User: The target is transcription elongation factor GreA.

Target sequence: MSRGFVKEDDQEEAPIIPPRAALPAGETNYVTPNGLKELKNEEEALIEERANLDKQNDTERRRAQAVIDGKLKLLRERISTARLLKPEDQPADEVRFGALVELLQNGNKQEFQIVGVDEANVKKQKIAFVAPIAKAVTGKKVGDKVDFKLGEEIRKLEILKITY

Starting minibinder sequence: MRYEKLRERYDNDGLEALLSENLSEEELEVLAEGMYMFLGVTEEQVDSMSDEEFEAHVRFARSFLQ

Predicted complex (target, then binder):
Amino acid sequence: MSRGFVKEDDQEEAPIIPPRAALPAGETNYVTPNGLKELKNEEEALIEERANLDKQNDTERRRAQAVIDGKLKLLRERISTARLLKPEDQPADEVRFGALVELLQNGNKQEFQIVGVDEANVKKQKIAFVAPIAKAVTGKKVGDKVDFKLGEEIRKLEILKITY
Amino acid sequence: MRYEKLRERYDNDGLEALLSENLSEEELEVLAEGMYMFLGVTEEQVDSMSDEEFEAHVRFARSFLQ
Repeated sequence: MSRGFVKEDDQEEAPIIPPRAALPAGETNYVTPNGLKELKNEEEALIEERANLDKQNDTERRRAQAVIDGKLKLLRERISTARLLKPEDQPADEVRFGALVELLQNGNKQEFQIVGVDEANVKKQKIAFVAPIAKAVTGKKVGDKVDFKLGEEIRKLEILKITY
Repeated sequence: MRYEKLRERYDNDGLEALLSENLSEEELEVLAEGMYMFLGVTEEQVDSMSDEEFEAHVRFARSFLQ
């Protein structure tokens, strides 16, 4: 304070931490075995990255560490709240968490796996259990139909196959 | 609003103008609705996605819509 600028509050700017995939309030943090493994692998990678930082500037190094520490905090909250659901514990004839679901729409087949929010990845056809399509098919059985309103049209999806 | 003319036609005509066929503004809104209705993509997510992530979401939604 003696220097005429408010710099002691600005020495350590709060880092911008990329948010993790959202888990809506009140939802349980379900994870697949693969999802849990990926979370733990991510933790190990962040710890190693932190340990291997090589910055010439102490300010730059502290900023990099603060970003990693912020990521670790968010990640550790996800690991600590993770609730593992194993495929062998799911009903084989019903769409539940962890299911690989095959759908038919207009003669076209689509498939995706229902997973936890952190494991979701559209390139791998993994859809978060909180996504509308996942909610719509949860509880359905092979042969069941699901209605979606899309614009003015209602489209019908049929469950073709369920795999755990 | 809901991916504003599908991110202004993917920032002026990228990703094959959202996978061909000269989409009308109404068709862009249907594609955006598909991304929302199938995948739950929020405005915040579109704003923060990389181009590669955005393209993957468009491709996935488009495959459901034909």

Model: All structures and binding effects described here are computed, not measured in experiments.

User: What does A56→I/L65→W do to the starting binder?

Model: Both positions lie in binder helix 3, where A56 rests against target K123, while L65 touches target L150 and hydrogen-bonds through its backbone to target R155. The mutant underperforms in silico, so the start remains the working design. I56 adds target V122, but W65 keeps only the hydrogen bond, and binder F64 loses target F112. The extra bulk may fit poorly, though neither replacement can be blamed alone.

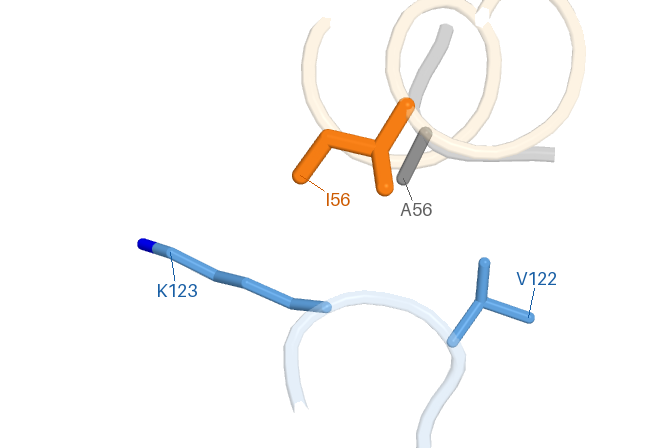
A56→I beside target V122 and K123, with the old side chain gray, the new one orange and target residues blue. Each close-up shows one of several predicted models, with close polar atoms joined by dashes; the text goes by what most predictions agree on, which may be fewer bonds.

User: What about L39→R?

Model: L39, in binder helix 1, contacts target V122. Predicted affinity falls sharply, and leucine stays. The mutant cannot be placed reliably on GreA, perhaps because a charged group is costly to bury against a nonpolar surface.

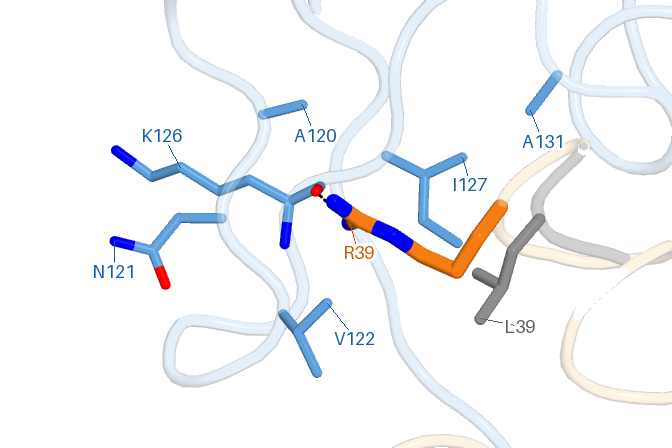
L39→R among target residues including V122, I127 and A131.

User: How does H57→E fare?

Model: H57, in binder helix 3, also leans on target V122. Predicted affinity is essentially unchanged, and the working design keeps histidine. E57 still reaches V122, suggesting that the carbons of its side chain can stand in for the ring.

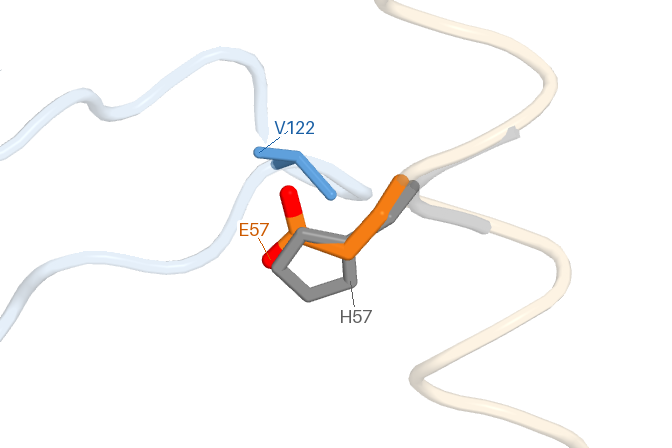
H57→E next to target V122.

User: And G34→A?

Model: G34, in binder helix 1, only grazes target L150. This mutant outperforms the start in silico and becomes the working design. A34 sits against L150 and binder L39 gains target I127, although binder M37, F64 and L65 lose target F148, F112 and L150, respectively. The methyl group probably fills a small gap, and alanine also favors a helix more than glycine does.

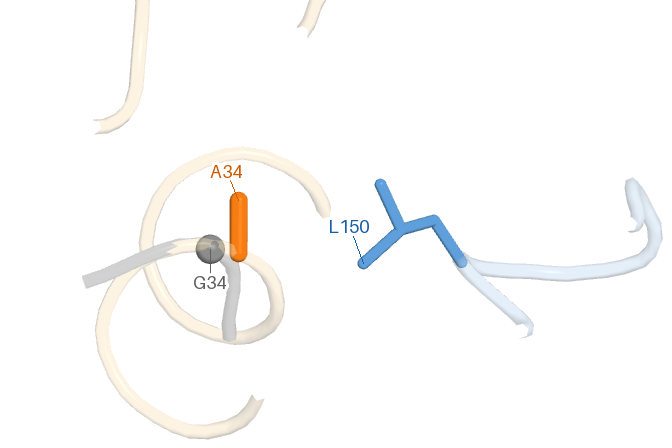
G34→A next to target L150.

User: What does L39→R do with A34 in place?

Model: Binder L39 now lies against target I127. Predicted affinity again falls steeply, and the replacement is dropped. No dependable binding arrangement emerges, which fits the idea that this nonpolar patch tolerates charge poorly.

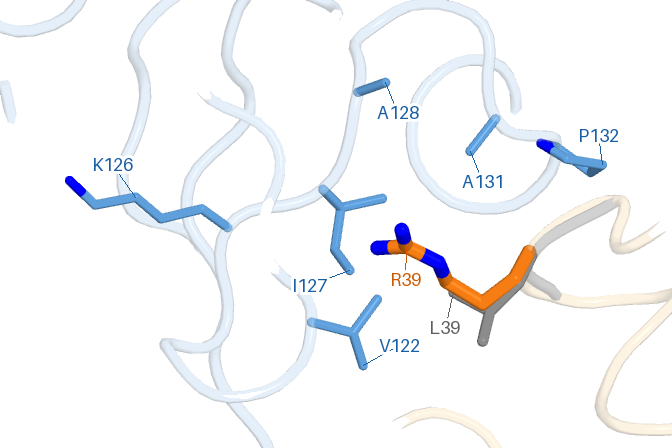
L39→R laid onto the earlier design's pose, near target V122, I127 and P132.

User: What happens with M37→V/F60→I?

Model: M37 in binder helix 1 touches target L150, and F60 in helix 3 spans target F112, V122 and I127. The pair underperforms in silico and is not kept. V37 meets target F148 and forms a backbone hydrogen bond with target I133, while binder F38 loses its own. I60 retains only V122. Losing the broad aromatic ring may matter, as may putting two beta-branched residues in helices, but the effects are not separated.

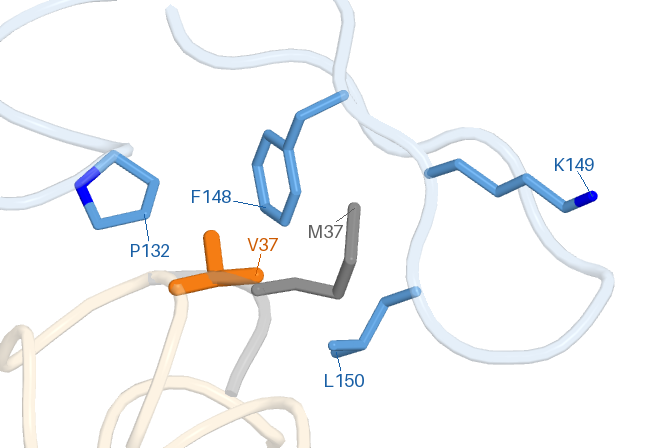
M37→V with target P132, F148, K149 and L150.

User: How about A34→M?

Model: Binder A34 nestles against target L150. With methionine, predicted affinity falls, so alanine stays. M34 still touches L150, but the binder shifts: its E33 loses a hydrogen bond to the backbone of target G151, and its M37 leaves L150. The space seems too tight for a long side chain.

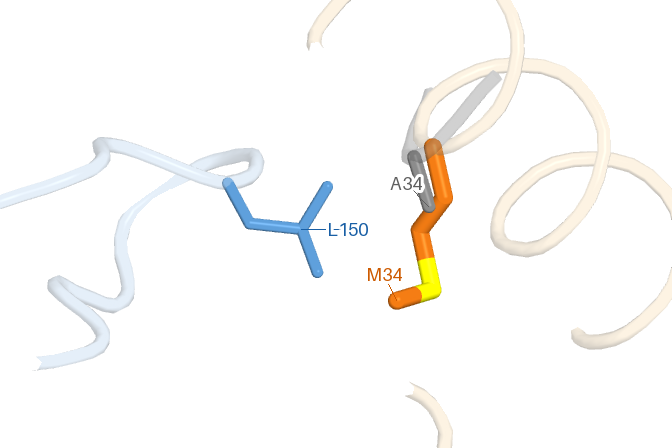
A34→M beside target L150.

User: And A34→L/E52→R?

Model: Binder A34 contacts target L150, while E52 in helix 3 forms a salt bridge with target K123. The mutant underperforms in silico, and both replacements are discarded. The binder docks differently, with L34 on target V122 and R52 lacking a stable partner. Crowding at position 34 and repulsion between arginine and lysine could each contribute.

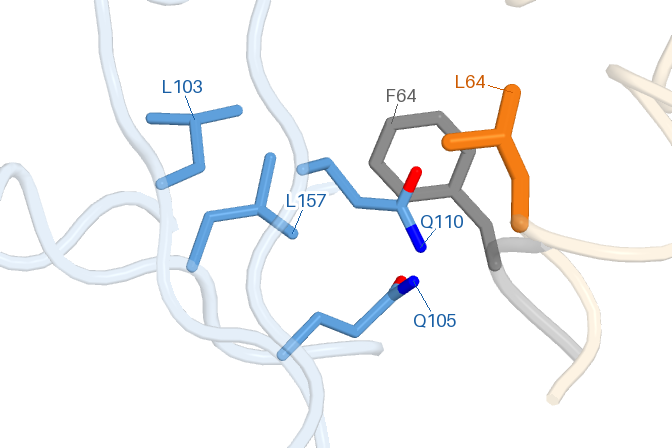
F64→L, the replacement in the following question, among target L103, Q105, Q110 and L157.

User: What does F64→L do, and how does it compare with that pair?

Model: F64, in binder helix 3, lies against target L103, Q110 and L157, and its backbone hydrogen-bonds to target R155. Predicted affinity falls far below that of the working design, so phenylalanine stays. Whereas A34→L/E52→R finds another pose, this mutant has no trustworthy placement. Leucine is also hydrophobic, so the ring's size and flat shape probably matter.

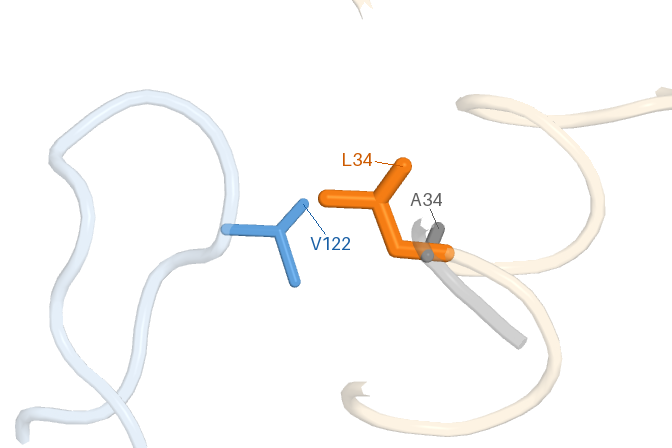
A34→L near target V122, with the old binder laid onto the new pose.

User: What comes of A56→F?

Model: Binder A56 touches target K123. The mutant underperforms in silico, leaving alanine in place. F56 keeps that contact and binder M37 gains target I133 and F148, but binder F60 loses target F112 and binder F64 loses target L157. The large ring may nudge helix 3 out of its preferred seat.

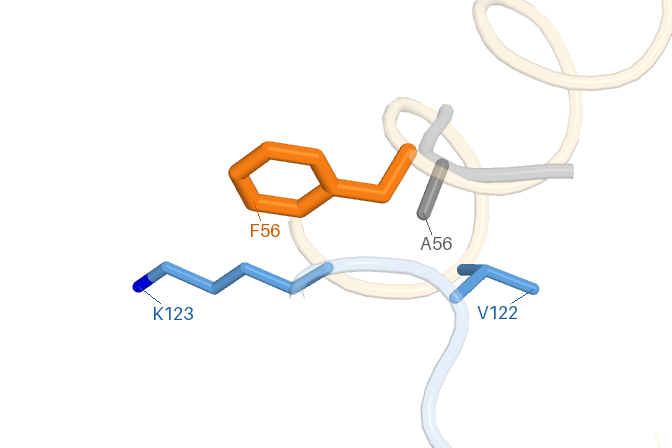
A56→F beside target V122 and K123.

User: What about E52→Q?

Model: Binder E52 pairs with the positive charge of target K123. Predicted affinity falls heavily, and glutamate is retained. How the mutant would sit on GreA is uncertain. Glutamine is nearly the same size but neutral, which points to the negative charge as important for holding this pose.

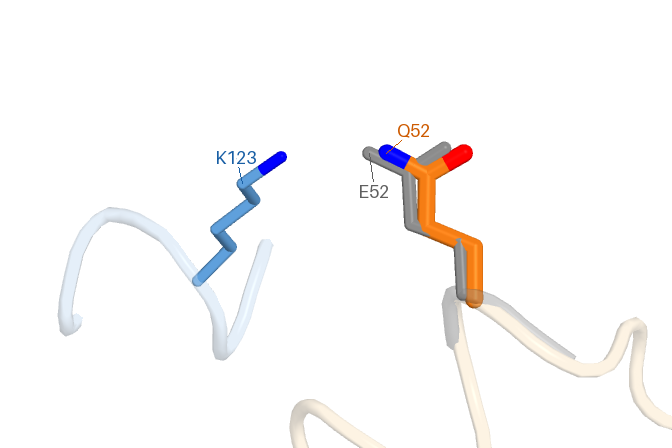
E52→Q laid onto the earlier design's pose, with target K123.

User: How does F38→W/A56→Y do?

Model: F38, in binder helix 1, contacts target I133, F148 and L150 and shares a backbone hydrogen bond with I133. Binder A56 meets target K123. Together the replacements underperform in silico, and neither is kept. W38 reaches target L103 but gives up L150 and the hydrogen bond, while Y56 adds target V122. Binder L39 and F60 lose target I127 and F112, respectively. Either larger ring could be disturbing its neighbors' fit.

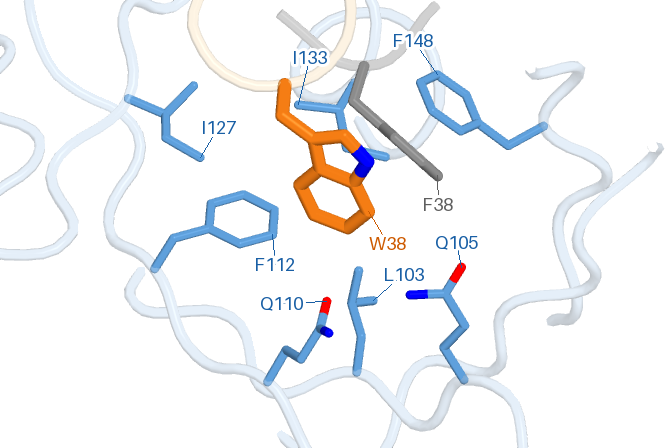
F38→W among target residues including L103, I133 and F148.

User: And M1→S?

Model: M1, in the loop at the binder's amino terminus, has no lasting contact with GreA. Predicted affinity rises, and S1 joins A34 in the working design. Serine has no regular partner on the target either, so the contacts do not explain the gain.

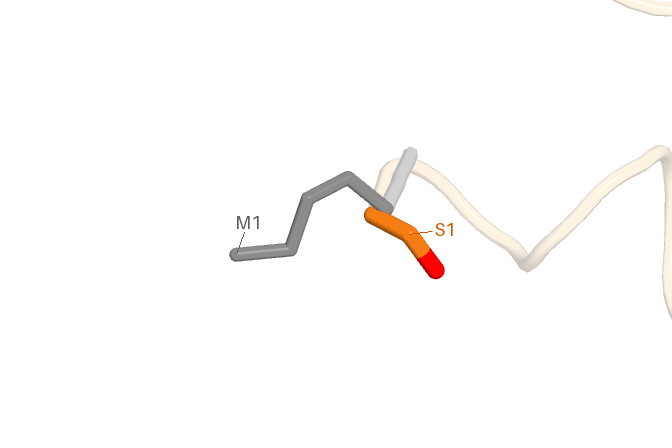
M1→S, with no target residue near enough to draw.

User: What is the effect of H57→A?

Model: Binder H57 rests on target V122. The mutant underperforms the working design in silico, so histidine stays. A57 hardly reaches V122, binder F38 loses target L150 and its hydrogen bond to target I133, and binder F60 loses target F112. Since glutamate is tolerated here, the position probably needs reach more than a particular chemical group.

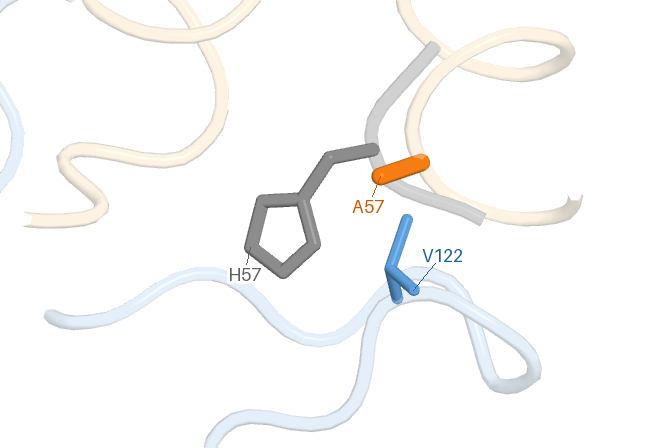
H57→A next to target V122.

User: How about L39→Y/E52→D?

Model: Binder L39 contacts target I127, and binder E52 makes the salt bridge to target K123. Predicted affinity holds about level, and the working design is unchanged. Y39 touches both V122 and I127 on the target, and D52 preserves the bridge. Both replacements plausibly conserve the relevant chemistry, although opposing effects could be cancelling.

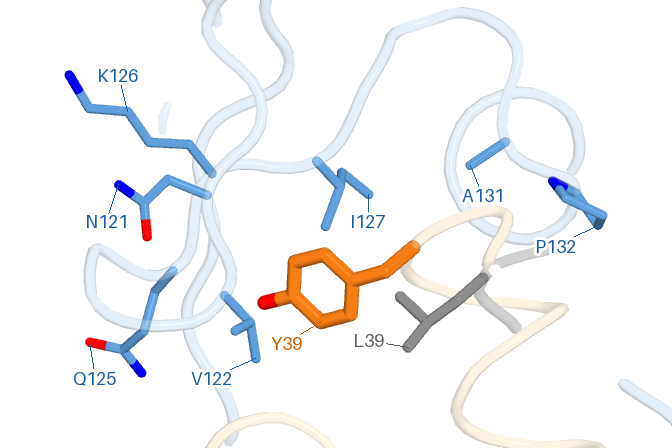
L39→Y among target residues including V122, Q125 and I127.

User: What happens with Y36→E/F38→I?

Model: In binder helix 1, Y36 only brushes target P132, while F38 touches target I133, F148 and L150 and makes the backbone hydrogen bond to I133. The mutant outperforms the working design in silico, and both replacements are carried forward. E36 remains at the fringe of P132, and I38 keeps everything except L150. Binder A56, F64 and L65 gain target V122, I133 and L150, respectively, though F64 loses backbone hydrogen bonds to target Q105 and R155. The smaller isoleucine may let helix 3 settle more snugly, but neither replacement is tested alone.

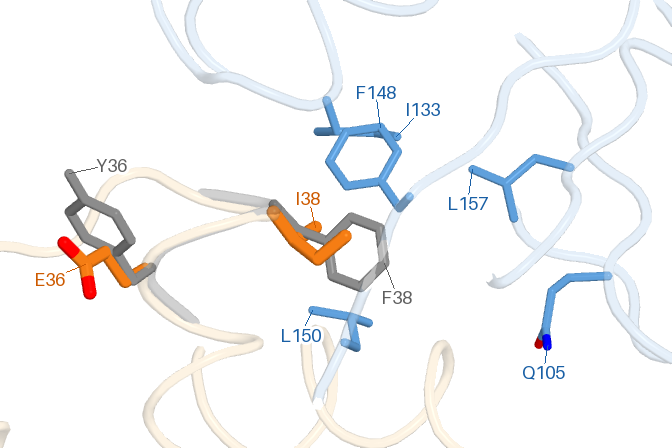
F38→I and Y36→E with target Q105, I133, F148, L150 and L157.

User: Which design comes out best overall?

Model: The one carrying M1→S/G34→A/Y36→E/F38→I. It far outperforms the start in silico, and its interface is predicted with confidence.

Final sequence: SRYEKLRERYDNDGLEALLSENLSEEELEVLAEAMEMILGVTEEQVDSMSDEEFEAHVRFARSFLQ

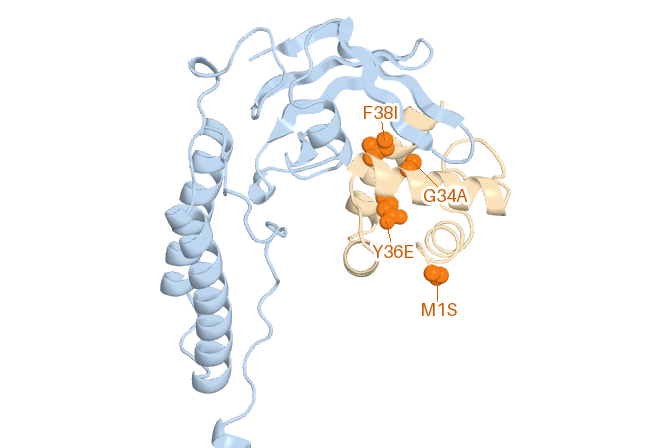
The whole final complex, with the target pale blue, the binder pale orange and the side chains that differ from the start as orange spheres.

User: What does this target want from a binder?

Model: The predictions favor two closely fitted helices with a largely nonpolar face and a salt bridge. In binder helix 1, E33, A34 and M37 gather around target L150, with alanine preferred at position 34 over glycine or methionine. Binder I38 covers target I133 and F148 while keeping a backbone hydrogen bond to I133, and is favored together with binder E36. Position 39 suits an uncharged, largely hydrophobic residue. Serine at position 1 is also favored, for no reason visible at the interface.

In helix 3, the predictions favor an acid at position 52 facing target K123, a small residue at 56, and enough length at 57 to reach target V122. Binder F60 covers target F112, V122 and I127, and binder F64 meets target Q110, I133 and L157, with the evidence for an aromatic ring clearest at 64. Binder S63, L65 and Q66 add hydrogen bonds to target Q110, R155 and N106, respectively.

The changes to avoid most, by predicted affinity, are arginine at 39, neutralizing position 52 and swapping the ring at 64 for leucine. Bulky side chains at 34 or 56 and alanine at 57 are also disfavored.